A surface that mixes acidic and basic side chains with an exposed tryptophan poses an awkward chemical problem: a charge that attracts one neighbor may repel the next, and the aromatic ring offers a very different kind of contact. Such is the site on this target, a DUF2267 domain-containing protein from Streptomycetaceae. Every structure and every verdict on binding here comes from prediction, not measurement.

Target sequence: MRYEEMTGLVQARAQLPDRQSAERAVRATLETLAERIPDGLADHMAAQLPHEAAEPLRRVAASHEGSPEERAYRRDHGERFDLTGFAGRIAWRTEHTEEEALREAAAFFEVLDSAVDPELMEKLYGVLPNDIRELLPESRAEQSAPPE

Starting binder, a 70-residue minibinder: SPRMTREELIEELKKLEELFKKVSSEDAPMISVMIEDVKRSLKLGDYEEAEELLKRLRESIDRALERQQQ

A model of the two together, with the target as the first chain:
Amino acid sequence: MRYEEMTGLVQARAQLPDRQSAERAVRATLETLAERIPDGLADHMAAQLPHEAAEPLRRVAASHEGSPEERAYRRDHGERFDLTGFAGRIAWRTEHTEEEALREAAAFFEVLDSAVDPELMEKLYGVLPNDIRELLPESRAEQSAPPE
Amino acid sequence: SPRMTREELIEELKKLEELFKKVSSEDAPMISVMIEDVKRSLKLGDYEEAEELLKRLRESIDRALERQQQ
Repeated sequence: MRYEEMTGLVQARAQLPDRQSAERAVRATLETLAERIPDGLADHMAAQLPHEAAEPLRRVAASHEGSPEERAYRRDHGERFDLTGFAGRIAWRTEHTEEEALREAAAFFEVLDSAVDPELMEKLYGVLPNDIRELLPESRAEQSAPPE
Repeated sequence: SPRMTREELIEELKKLEELFKKVSSEDAPMISVMIEDVKRSLKLGDYEEAEELLKRLRESIDRALERQQQ
């Protein structure tokens, strides 16, 4: 998927007024996601995305702060925060409300699901906490549910 | 328009980090994220972005400290 297609789909799904707003939403969601997940998964995701979408993921990996131990923890586990923290970070980075941020993130995950391999989406589902998982496409949630 | 130098941006951030020490535990987690965003912009040389983020960070800290005054 090309970057312009990705931002166009997010713009339409989140009902954003222009392409610039969609680019901010995509960037903010990717930065926030990169903070929440291990760097290895972020790197795997970046390899399947257009260059402009991969850049926010790589910026986060390159800019971990703190002691060597703190940086190693963020590299291997991501930073721990819940859905409120996820929405708050996106809202801050987009200058939108938290409600708008949640809509934008959900729109992004729908587009991401069509842009990357199903195996990568399953890994993403597996590392996210339950409340953030609710933003992922319903097909991922059903696919990951235990069999009866 | 005149913009802040890298050195001025770092000095402003230092001032805001001192004020941040007074921010309550309720507001500290999000303001810490805002500080990290400024630091990332400075590390990557995005000084126009860093200046814009610093203005917003100052406003956020000022509002948090005002809420803490009875």

The binder faces the target with its second and third helices. Each step changes the baseline, the best design so far, and is compared with it.

## Step 1: positions 36 and 56

What happens when the binder receives E36D in helix 2 and R56V in helix 3?

The pair is predicted to destabilize the complex greatly, and the baseline stays. In the baseline, binder E36 forms a salt bridge with target R74 but lies near the acidic target E79. Binder R56 rests against target W92 and E95, hydrogen bonds to the W92 backbone and pairs with the charge of E95. The variant has no reliable modelled placement. Valine cannot supply arginine's reach or charge, a plausible cause, though this step does not separate the changes.

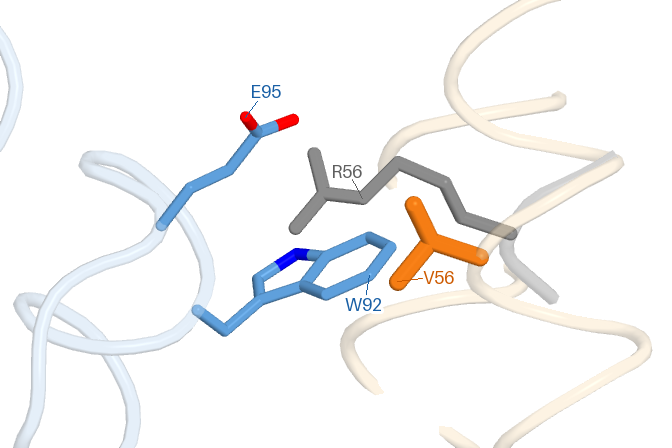
R56V beside target W92 and E95, with the old side chain gray, the new one orange and target residues blue. The close-ups each come from a single predicted structure, whose polar contacts are dashed; only those that persist from model to model count as bonds in the text.

## Step 2: positions 30 and 33

How does the binder fare with M30T and V33E, both in helix 2?

It is expected to be a much weaker binder, so neither change is kept. Binder M30 lies against target G88 and R89, and binder V33 also leans on R89. With both replaced, the binding arrangement becomes uncertain. Glutamate might seem a good partner for arginine, but this patch may depend on nonpolar contact with the arginine's hydrocarbon stem. Either change could be responsible.

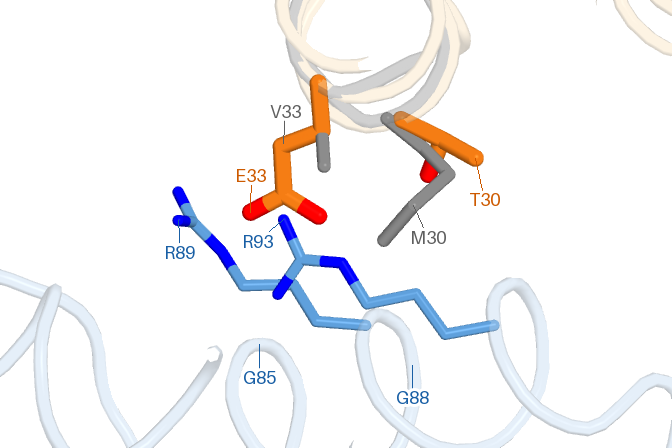
M30T and V33E near target G88, R89 and R93, with the variant laid onto the earlier design's pose.

## Step 3: position 57

What does L57T, in the binder's third helix, do?

It is predicted to be beneficial and joins the baseline. Leucine only grazes target W92, and the smaller, more polar threonine does the same, so the contacts do not explain the gain.

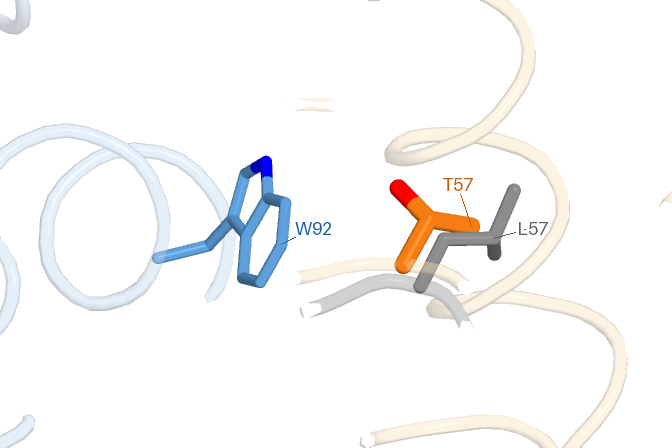
L57T beside target W92.

## Step 4: positions 44 and 49

What follows from L44Q at the end of helix 2, together with E49W in helix 3?

The prediction is strongly deleterious, and the baseline is unchanged. Target R59 had nonpolar contact from binder L44 and salt bridges from binder E49 and D46. In the variant, Q44 merely brushes target E55 and R59, W49 lies against target E95, and those bridges are gone. Binder R40 also ends up near the like-charged R59. Stripping R59 of its partners may explain the loss, but neither change can be singled out.

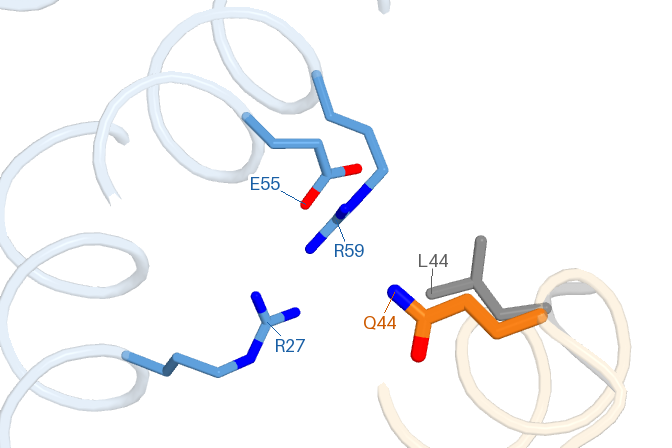
L44Q near target R27, E55 and R59, with the old binder laid onto the new pose.

## Step 5: position 37

How does D37H, midway along binder helix 2, affect the complex?

This change is predicted to destabilize it severely and is dropped. Binder D37 hydrogen bonds to target W92 and forms a salt bridge with target R93, despite the nearby acidic target E35. With histidine, no dependable bound arrangement emerges. The site probably needs a compact carboxylate, which a larger, mostly neutral ring cannot imitate.

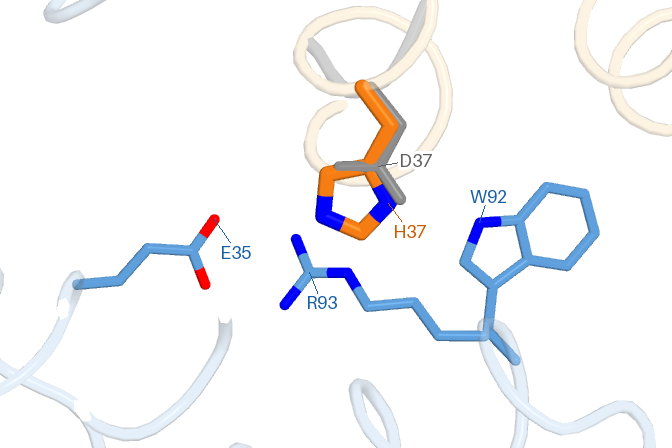
D37H near target E35, W92 and R93, with the variant laid onto the earlier design's pose.

## Step 6: positions 34 and 37

What if helix 2 carries tyrosines from M34Y and D37Y?

A far weaker binder is expected, and the baseline holds. Binder Y34 touches target W92, as methionine did. Binder Y37 lies against target E35, W92 and R93 and hydrogen bonds to E35 and R93, but the salt bridge to R93 and aspartate's hydrogen bond to W92 disappear. Binder M30 also loses touch with W92, while new contacts form elsewhere, including a hydrogen bond from binder S60 to W92. The added contacts apparently cannot replace the aspartate, although M34Y may contribute to the loss.

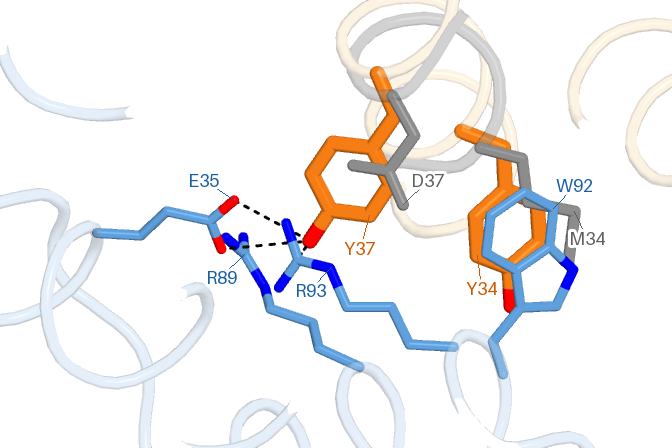
D37Y and M34Y near target E35, R89, W92 and R93.

## Step 7: positions 49 and 53

What is the effect of E49Y with L53M, both in binder helix 3?

Together they are predicted to be highly deleterious and are set aside. Binder E49 gives up its salt bridge with target R59, and Y49 instead meets target R27. Binder M53 makes fuller contact with target W92 than leucine did. Both aromatic replacements at 49 accompany large predicted losses, suggesting that a bulky ring suits it poorly, but neither is tested alone.

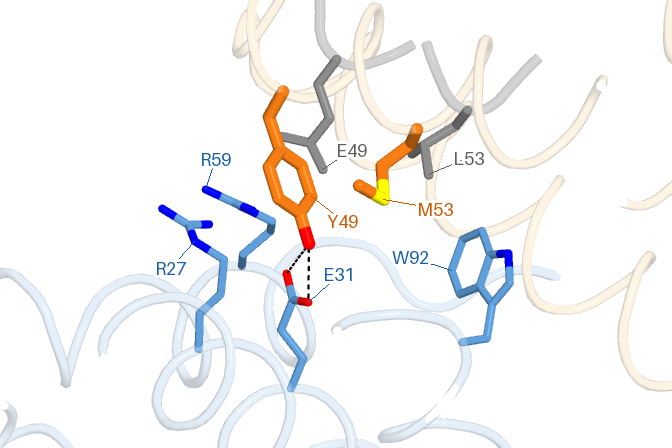
E49Y and L53M near target R27, E31, R59 and W92.

## Step 8: position 36

What does reversing a charge in helix 2 with E36K do?

It is predicted to stabilize the complex and is carried forward. Binder E36 paired with target R74 but sat near the like-charged target E79. K36 forms salt bridges with target E35 and E79, at the price of approaching target R89, and binder R40 gains contact with target V60. Taking a negative charge away from this acidic neighborhood is a likely benefit.

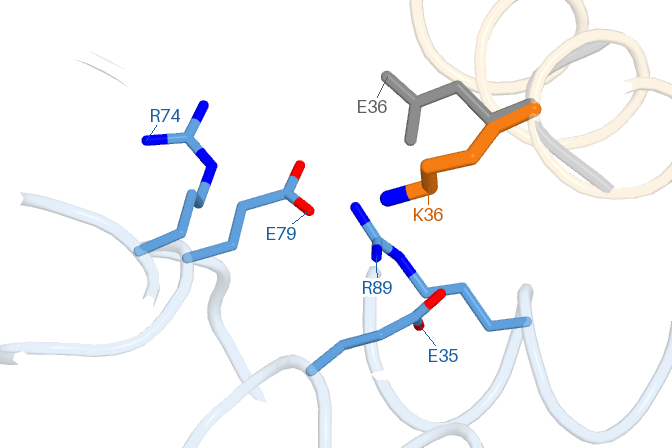
E36K among target E35, R74, E79 and R89.

## Step 9: position 56

How does the binder respond to R56A in helix 3?

It is expected to be a far weaker binder, so arginine stays. Alanine cannot reproduce the contacts of binder R56 with target W92 and E95, and the variant cannot be placed on the target with any certainty. This single change supports the inference that losing the arginine could by itself account for step 1.

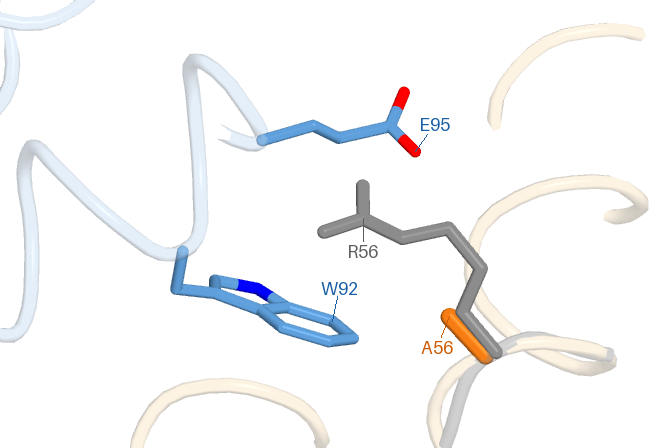
R56A beside target W92 and E95, with the variant laid onto the earlier design's pose.

## Step 10: positions 44 and 52

What comes of L44F in helix 2 combined with E52K in helix 3?

The result is expected to be a stronger binder, and both changes enter the baseline. Binder F44 keeps leucine's contact with target R59, offering it a flat aromatic face. Binder E52 had no consistent partner, whereas K52 forms a salt bridge with target E95. Either change could supply the gain. It comes even though binder R40 and K43 fit less closely against target S63 and binder E49 loses its bridge to R59, so that bridge appears dispensable here.

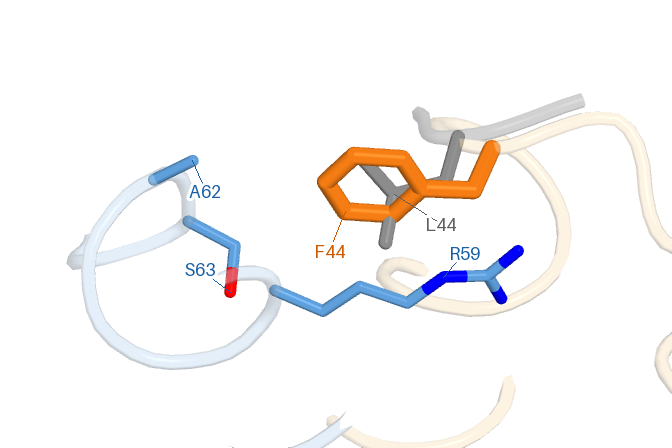
L44F near target R59, A62 and S63.

## Step 11: position 43

What happens when K43A shortens a side chain late in helix 2?

The change is predicted to be neutral and is not adopted. Binder K43 hydrogen bonds to the backbone of target A62, while alanine makes no lasting contact. Binder R40 also slips away from target R59. Both interactions seem to add little.

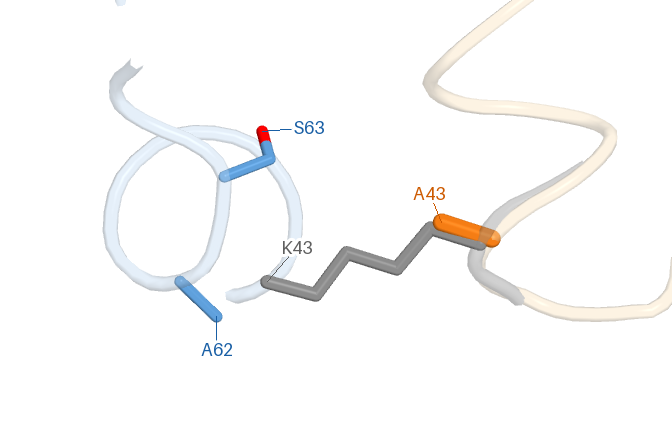
K43A near target A62 and S63.

## Step 12: positions 36 and 37

How do the neighboring helix 2 changes K36D and D37Y play out?

They are predicted to destabilize the complex sharply, leaving the baseline in place. Binder D36 loses lysine's bridges to target E35 and E79 and only skims target E65. Binder Y37 touches target E35, W92 and R93 and hydrogen bonds to E35, but again lacks the bridge to R93. Bridges from binder K39 to target E65 and binder R40 to target E31 also vanish. Returning an acid to 36 and removing one from 37 could each hurt, in line with steps 8 and 5.

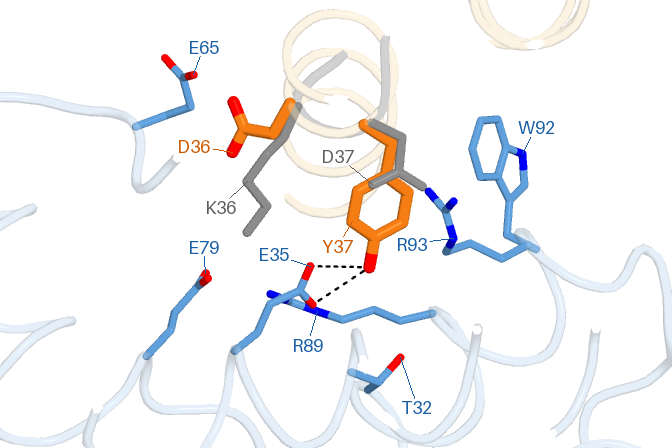
D37Y and K36D near target E35, E65, E79, W92 and R93.

## Step 13: position 36

What does the uncharged replacement K36N do in helix 2?

Predicted binding is about the same, and lysine remains. Binder N36 only lightly touches target E35 and E65, without lysine's salt bridges or its closeness to target R89. Binder R40 trades its hydrogen bond to target S63 for nonpolar contact with target S63 and E31. The gain in step 8 therefore probably owes more to removing the acid than to adding a positive charge.

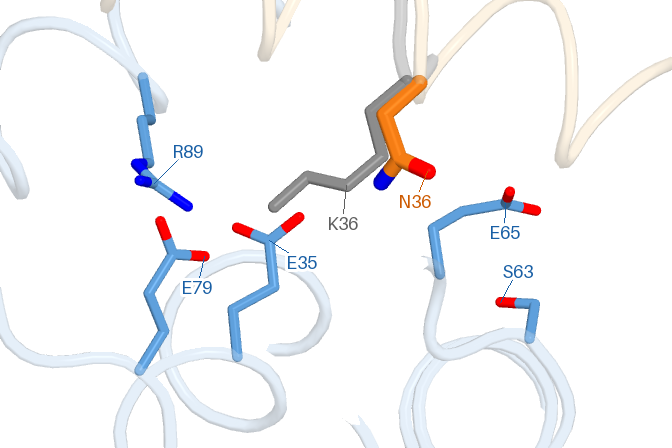
K36N near target E35, E65, E79 and R89.

## Step 14: position 30

What is the outcome of M30D, early in helix 2?

It is predicted to be neutral, and the baseline keeps methionine. Binder M30 rests against target G88 and W92, while aspartate finds no regular partner. Binder D37 also loses its hydrogen bond to W92, hinting that its charge matters more than that bond. The tolerance at 30 casts suspicion on V33E in step 2, although that step uses a different substitution at 30 and an earlier baseline.

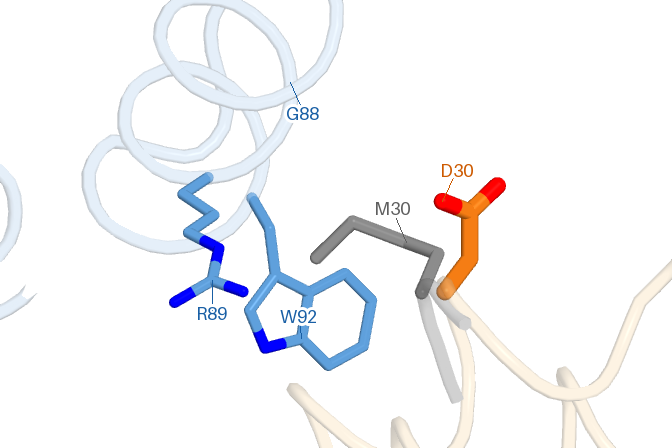
M30D near target G88, R89 and W92.

## Step 15: position 40

What does R40P do within binder helix 2?

It is predicted to be severely deleterious and is discarded. Binder R40 bridges to target E31 and E35, lies against target R59 and V60, and hydrogen bonds to target S63. Proline keeps none of this. Binder K36, K43 and F44 also lose their contacts with target E79, A62 and R59, respectively. Because proline can distort a helix, the loss may reflect the backbone as well as the missing arginine.

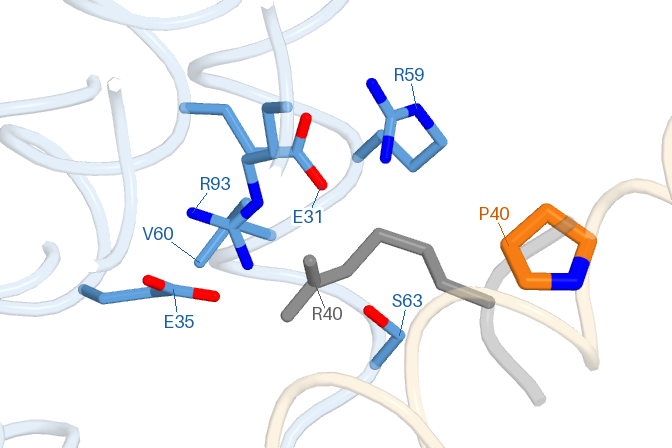
R40P near target E31, E35, R59, V60, S63 and R93.

## Step 16: position 39

How does exchanging one basic residue for another with K39R affect helix 2's hold on the target?

The swap is predicted to leave stability essentially unchanged and is not kept. Binder R39 forms the same salt bridge with target E65 as lysine, with only minor contact shifts elsewhere. Either positive side chain seems to serve.

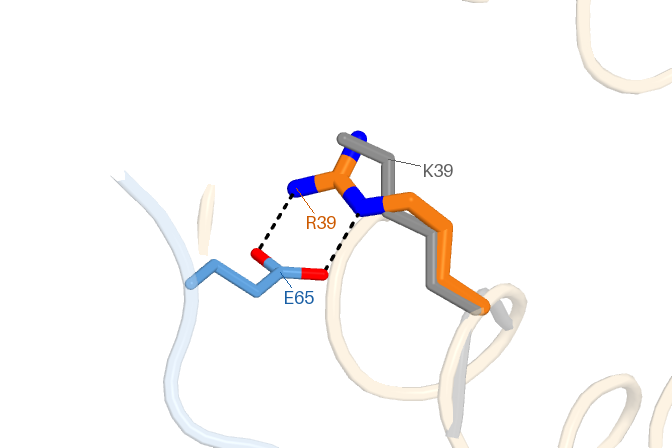
K39R beside target E65.

## The resulting design

The best design is the baseline from step 10, carrying E36K, L44F, E52K and L57T. It is expected to be a much stronger binder than the start, and its interface is modelled with confidence.

Final sequence: SPRMTREELIEELKKLEELFKKVSSEDAPMISVMIKDVKRSLKFGDYEEAEKLLKRTRESIDRALERQQQ

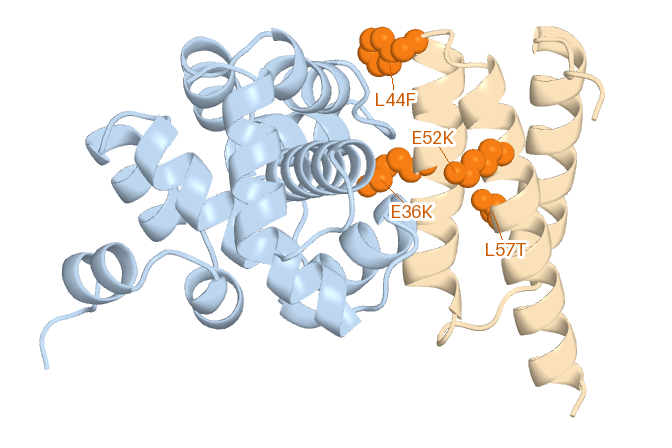
The whole final complex, with the target pale blue, the binder pale orange and side chains that differ from the start as orange spheres.

## What the target wants

The predictions favor a binder built around target W92 and the charges near it. The clearest needs are a small acidic residue at binder 37, facing target R93, and arginine at binder 56, spanning target W92 and E95. Arginine at binder 40, reaching target E31 and E35, also looks important, though only proline is tested in its place.

At binder 36, lysine or neutral asparagine is favored over an acid. Phenylalanine at 44 against target R59 and lysine at 52 beside target E95 are favored as a pair, and threonine at 57 is preferred for reasons the contacts leave open. Nonpolar residues at binder 33 and 34 are worth retaining, on less direct evidence, while positions 30, 39 and 43 tolerate the changes tried.

The predictions argue against rings at binder 37, short side chains at 56 and proline at 40. More tentatively, since these come only in paired changes, they also discourage glutamate at 33, glutamine at 44 and bulky aromatics at 49.